# Side-chain swaps in a minibinder against TraD

The target is the bacterial conjugal transfer protein TraD: MAKSEKHEQWAADRVQYIRGLKSPNEQQRLMVILTDKADKTAQDVKTLSLLIQAEQAAEKAQEARARVMNLIQAEKRAEAKAARKARDNALYQSAGLLIMSGLVDSQTGKPVDDTAALLGALASLNDLSRDNPKWSDWKIRGQELLNSKKSDSTV

The starting design is a 90-residue minibinder: QSLPLNEEGAAALLELVREYIRKELFEDEEELSEEEKAADEKVLEAIMRGFENDPELAVIFAMDNKDEVIEKLGITEEEFDEFIKAALRQ

The site on TraD is mostly helical. It combines nonpolar residues, including L50, L51 and A54, with polar and charged ones such as E26, Q43, K46, K60 and R65. All structures and binding changes described here are computed by a model, and none is measured.

Each variant is made from the best design so far, called the reference, and compared with it. The starting design is the first reference.

## Variant 1: K42Y

Binder K42, in helix 2, only grazes target E26 and L30. Does K42Y leave affinity intact?

Result: Yes, predicted affinity is intact, and the reference stays. The tyrosine hydrogen-bonds to target E26 and rests against E26 and L30, but these added contacts bring no clear gain.

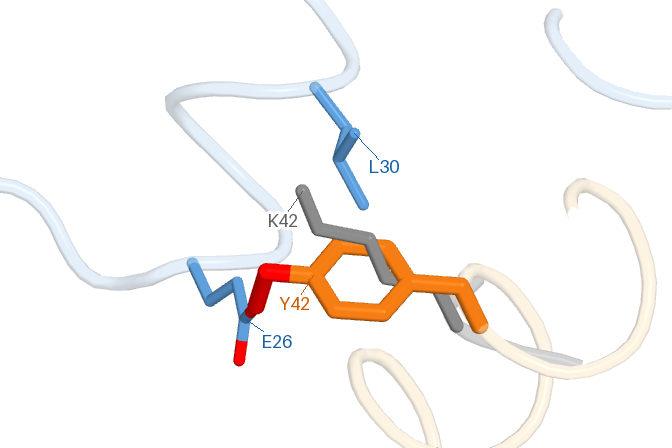
K42Y beside target E26 and L30, with the old side chain gray, the new one orange and target residues blue. Only one of the repeated predictions is pictured each time, with dashes for its possible hydrogen bonds; some don't hold up in repeat predictions, and the text doesn't count them.

## Variant 2: D64S

Binder D64, in helix 3, forms salt bridges with target K60 and R67 and a backbone hydrogen bond to K3. What does D64S do to the interaction?

Result: Nothing notable; the modelled interaction holds, and the reference is unchanged. Serine keeps only a faint contact with target K60. The lost salt bridges may be worth little because water competes for exposed charges.

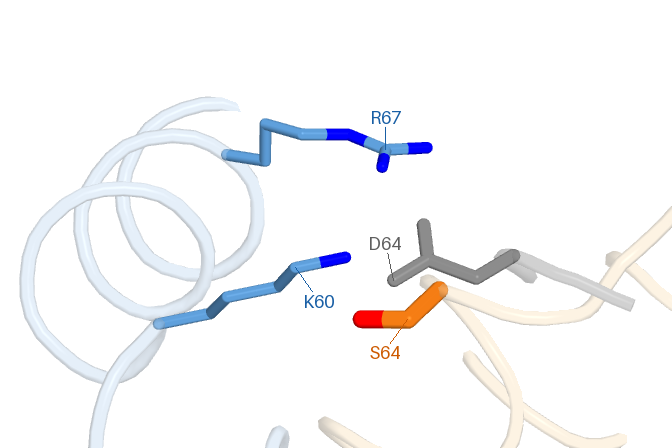
D64S with target K60 and R67.

## Variant 3: E36S

Binder E36, in helix 2, just brushes target T41. Would E36S bind more weakly than the reference, or more strongly?

Result: Probably neither; predicted binding is roughly equal, and E36 stays. Serine has no lasting contact with the target, which suggests a peripheral position.

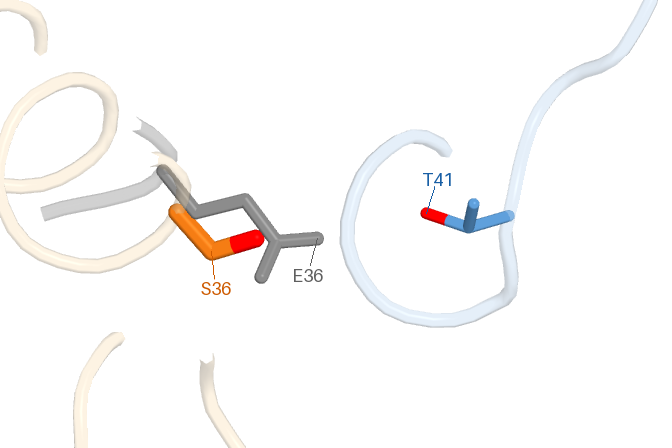
E36S with target T41.

## Variant 4: M63V

Binder M63, in helix 3, lies against target L71. Should M63V be a priority when choosing binders to make?

Result: Yes; predicted binding rises, and this variant becomes the reference. Valine makes no steady contact with the target. Nearby, binder I60 now meets target K60, while binder D64 loses its salt bridge to target R67. These shifts do not clearly explain the gain.

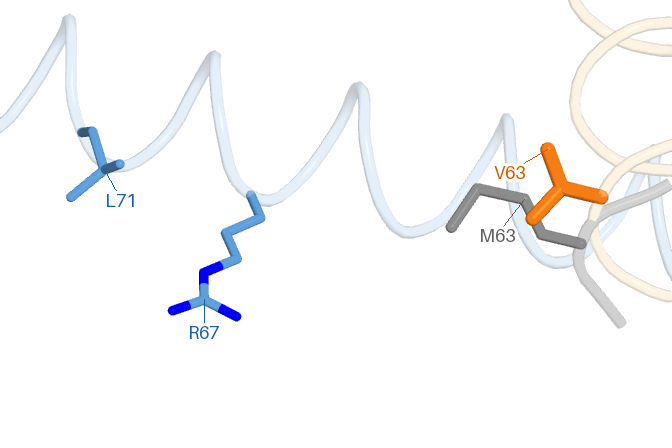
M63V with target R67 and L71.

## Variant 5: A39F

Binder A39, in helix 2, has no consistent contact with the target. Does A39F improve binding?

Result: Yes, predicted binding improves, and F39 joins the reference. The ring settles against target L30, I33 and L34, probably covering a hydrophobic patch that alanine is too short to reach. Binder I47 also gains contact with target Q27, while binder D40 stops packing against target Q43.

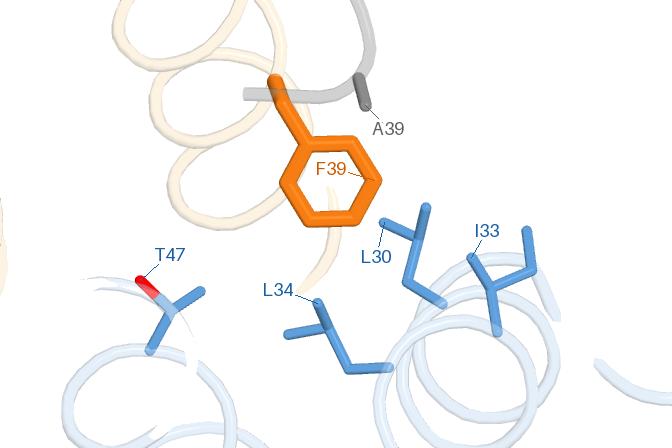
A39F with target L30, I33, L34 and T47.

## Variant 6: F39L

Binder F39 now covers target L30, I33 and L34. Does F39L leave affinity intact?

Result: No, predicted affinity drops, so F39 stays. Leucine only skims target L30, L34 and D44. New packing by binder E36 on target Q43 and binder K42 on target L30 does not compensate. Being hydrophobic seems insufficient here without the ring's reach and broad face.

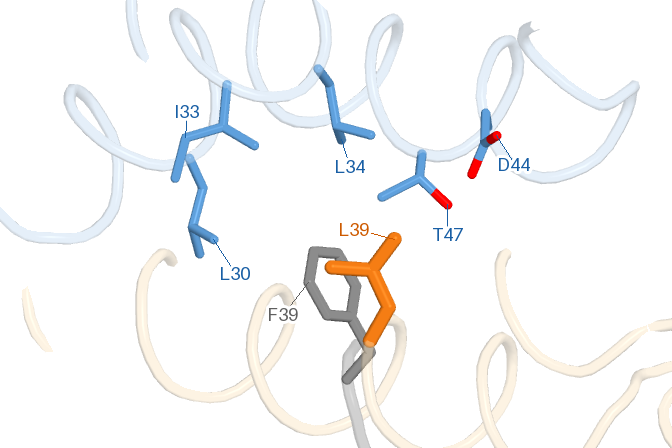
F39L with target L30, I33, L34, D44 and T47.

## Variant 7: D40N

Binder D40, in helix 2, hydrogen-bonds to target Q43 and T47. What does D40N do to the interaction?

Result: Very little; the computed interaction holds, and the reference keeps D40. Asparagine touches the same residues only lightly. Binder E24 gains a backbone hydrogen bond to target Q43 and a salt bridge with target K46, which may offset the loss, although binder K72 also brings a like charge near K46.

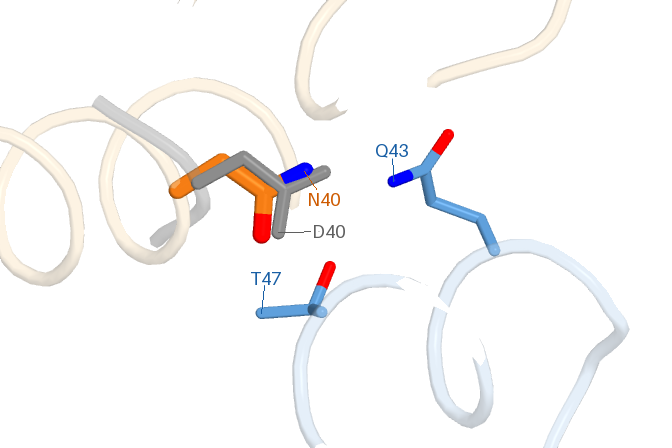
D40N with target Q43 and T47.

## Variant 8: V43I

Binder V43, in helix 2, sits against target L30, T47 and L51. Would V43I bind more weakly than the reference, or more strongly?

Result: Far more weakly, by prediction, so V43 stays. Isoleucine touches the same residues, but binder D40 loses its hydrogen bond to target T47, and binder A46 and I47 lose contact with target Q27. The space is probably so snug that an extra methylene group disturbs how helix 2 sits.

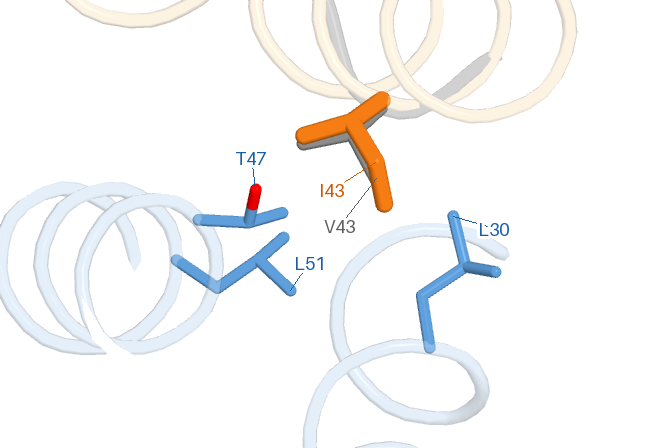
V43I with target L30, T47 and L51.

## Variant 9: F39V

The ring of binder F39 rests on target L30, I33 and L34. Does F39V deserve priority among binders to make?

Result: No; predicted binding falls steeply, and the reference stands. Valine has no stable contact with the target, and binder I47 loses target Q27. Being shorter than leucine, valine likely leaves still more of the patch uncovered, and its beta-branched shape suits a helix less well.

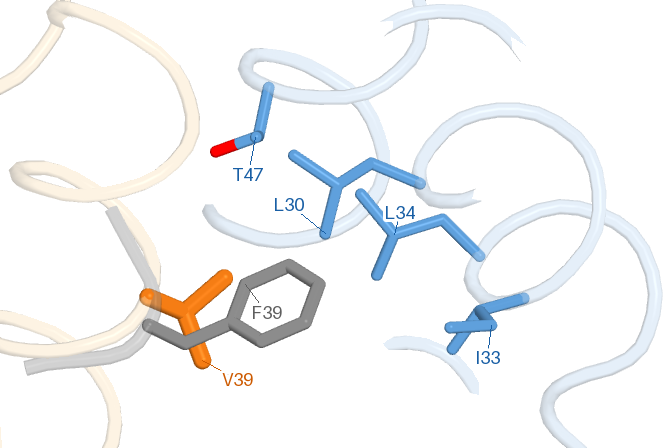
F39V with target L30, I33, L34 and T47.

## Variant 10: D40P and R49M

In binder helix 2, D40 hydrogen-bonds to target Q43 and T47, and R49 forms a salt bridge with target E26. Do D40P and R49M together improve binding?

Result: No, they make predicted binding worse, and neither is kept. Proline scarcely reaches target Q43, methionine has no steady partner, and binder L32 loses Q43, though binder K42 picks up target E26 and L30. Proline may strain the helix, or the lost polar contacts may matter; the two swaps cannot be judged separately.

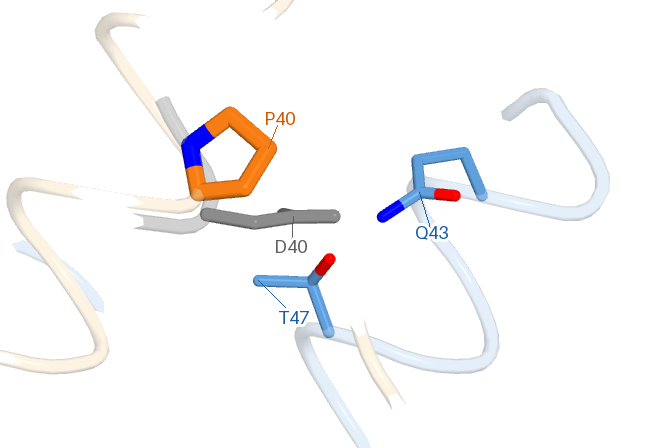
D40P with target Q43 and T47.

## Variant 11: I21R and E36Q

Binder I21, in helix 1, lightly touches target L50 in this reference, and binder E36 grazes target T41 and Q43. Do I21R and E36Q leave affinity intact?

Result: No, computed affinity drops, and both are set aside. Arginine lies on target L50 and hydrogen-bonds to Q53, while glutamine meets target Q43. However, binder I47, F51 and L57 lose contact with target Q27, A54 and A57, respectively. The pair may gain peripheral contacts at the expense of central packing, but neither swap can be blamed alone.

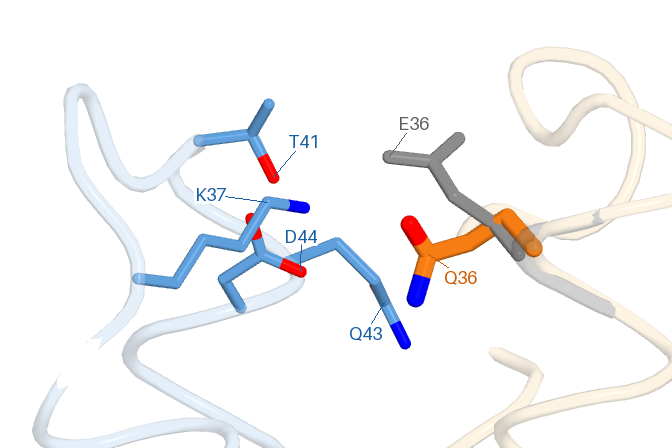
E36Q with target K37, T41, Q43 and D44.

## Variant 12: E24K

Binder E24, in helix 1, makes glancing contact with target K46 and L50. What does E24K do to the interaction?

Result: Nothing notable is predicted, and E24 stays. The new lysine packs against both residues and forms a backbone hydrogen bond to target K46, while binder L3 loses target R65. Charge at position 24 appears to matter little.

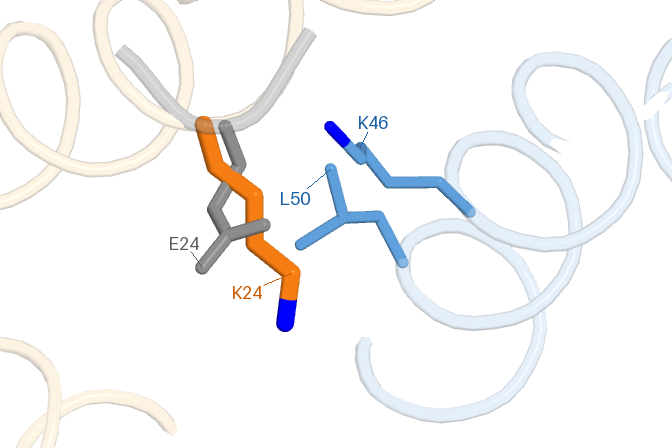
E24K with target K46 and L50.

## Variant 13: K42R and G50N

In binder helix 2, K42 brushes target E26 and L30, and G50 has no regular partner. Would a variant with K42R and G50N bind more weakly than the reference, or more strongly?

Result: More strongly, the model predicts, and both swaps enter the reference. Arginine forms a salt bridge with target E26 and leans on L30, while asparagine hydrogen-bonds to target Q27. Binder I47 loses contact with target L50. The new polar links plausibly secure helix 2, though the share of each swap is unknown.

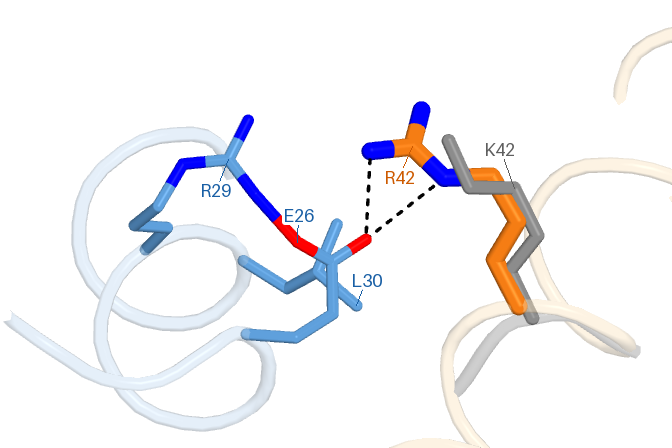
K42R with target E26, R29 and L30.

## Variant 14: L57A

Binder L57, in helix 3, contacts target A57 and A58. Should L57A be prioritized?

Result: Yes; expected binding rises, making this the new reference. The alanine retains contact with target A58. Binder N50 adds a hydrogen bond to target N25 and packs against Q27, while binder F39 loses target I33 and binder V43 loses target L30. A smaller side chain may let the binder settle more favorably against this alanine-rich stretch.

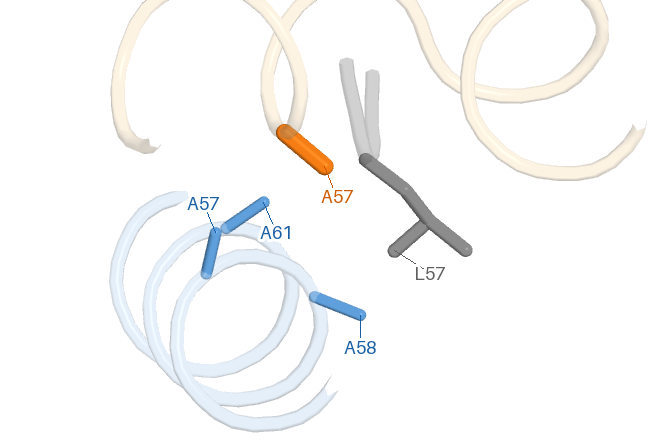
L57A with target A57, A58 and A61.

## Variant 15: F51M

Binder F51, in helix 2, rests on target A54. Does F51M improve binding?

Result: No, it is predicted to be roughly neutral, and F51 stays. Methionine also rests on target A54, suggesting that this contact does not need an aromatic ring.

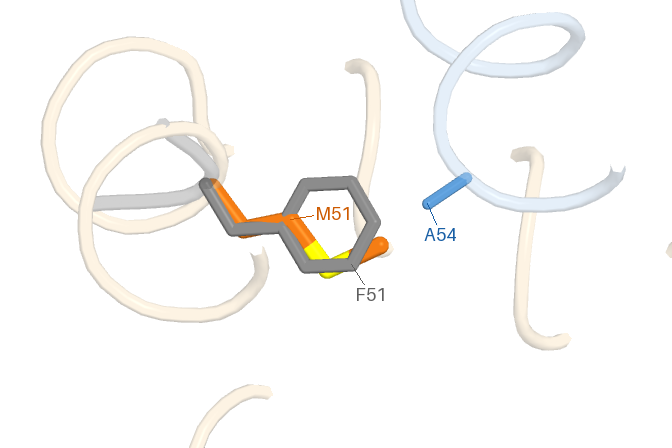
F51M with target A54.

## Variant 16: V63M

Binder V63, in helix 3, has no persistent target contact. Does V63M, which restores the starting residue, leave affinity intact?

Result: Yes, modelled affinity is intact, and the reference keeps V63. Methionine does not recover its contact with target L71, though binder V43 regains target L30. Valine's earlier advantage seems to depend on the rest of the design.

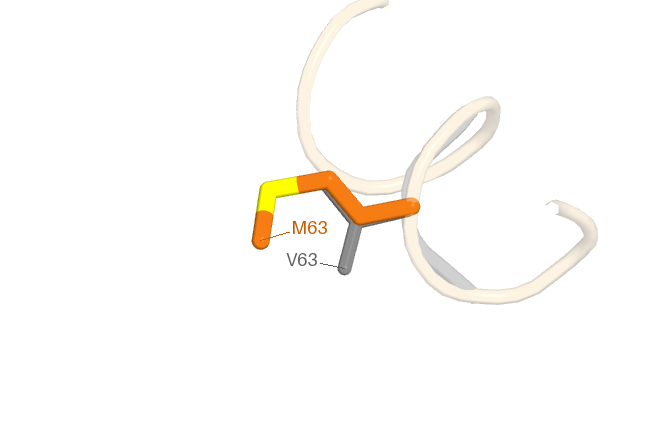
V63M, with no target residue close enough to be drawn.

## Variant 17: E27W

Binder E27, in helix 1, forms a salt bridge with target K46. What does E27W do to the interaction?

Result: Little; the predicted interaction holds, and E27 stays. Tryptophan finds no steady partner on the target, so the salt bridge probably contributes little.

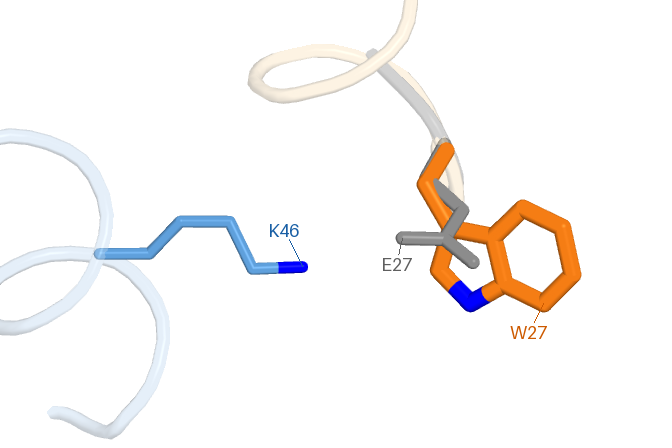
E27W with target K46.

## Variant 18: F61Y and K85R

Binder F61, in helix 3, lies against target Q53 and A54, while binder K85, in helix 4, has no lasting contact in this reference. Would F61Y with K85R bind more weakly, or more strongly?

Result: Probably neither; computed binding is roughly equal, and neither swap is kept. Tyrosine preserves the ring's contacts and adds target A57, but binder N65 loses its hydrogen bond to target Q53, perhaps an even trade. Arginine does not engage the target.

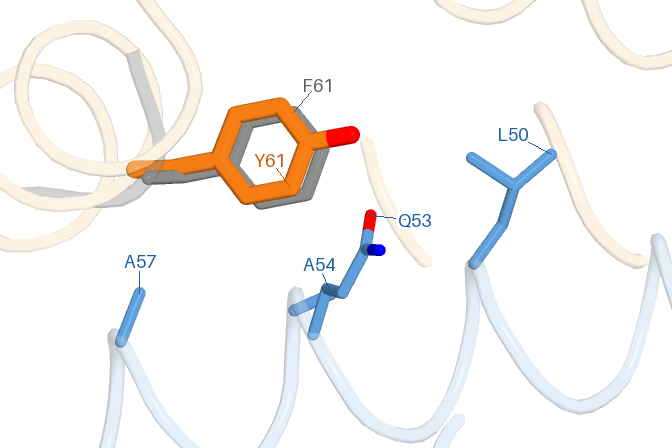
F61Y with target L50, Q53, A54 and A57.

## The best design: A39F, K42R, G50N, L57A and M63V

Variant 14 is the best overall. It is predicted to bind far better than the start, and its interface is modelled with confidence.

Its sequence is: QSLPLNEEGAAALLELVREYIRKELFEDEEELSEEEKAFDERVLEAIMRNFENDPEAAVIFAVDNKDEVIEKLGITEEEFDEFIKAALRQ

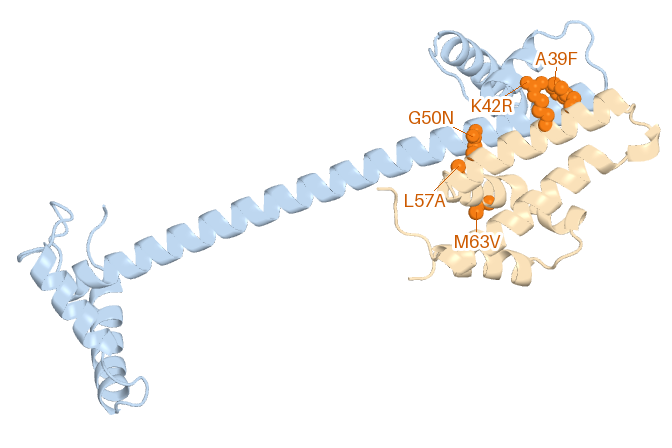
The whole final complex, with the target pale blue, the binder pale orange and side chains that differ from the start as orange spheres.

## What TraD wants from a binder

The predictions favor an interface built around binder helix 2. Position 39 does best with a large aromatic side chain over target L30 and L34, and position 43 with a compact valine against target T47 and L51. Binder I47, F51 and F61 continue the packing around target A54, with methionine tolerated at 51.

Beside this nonpolar core, the predictions favor binder R42 and N50 together, bonding with target E26, N25 and Q27. In helix 3, they prefer a small alanine at 57, facing target A58, whereas valine at 63 helps only in an earlier context. Binder positions 24, 27, 36 and 64 each tolerate the single swap tried, even where it removes a salt bridge.

The predictions argue against shrinking binder F39, enlarging V43, and pairing D40P with R49M or I21R with E36Q. Extra contacts alone do not ensure better predicted binding, especially when the packing of helix 2 is disturbed.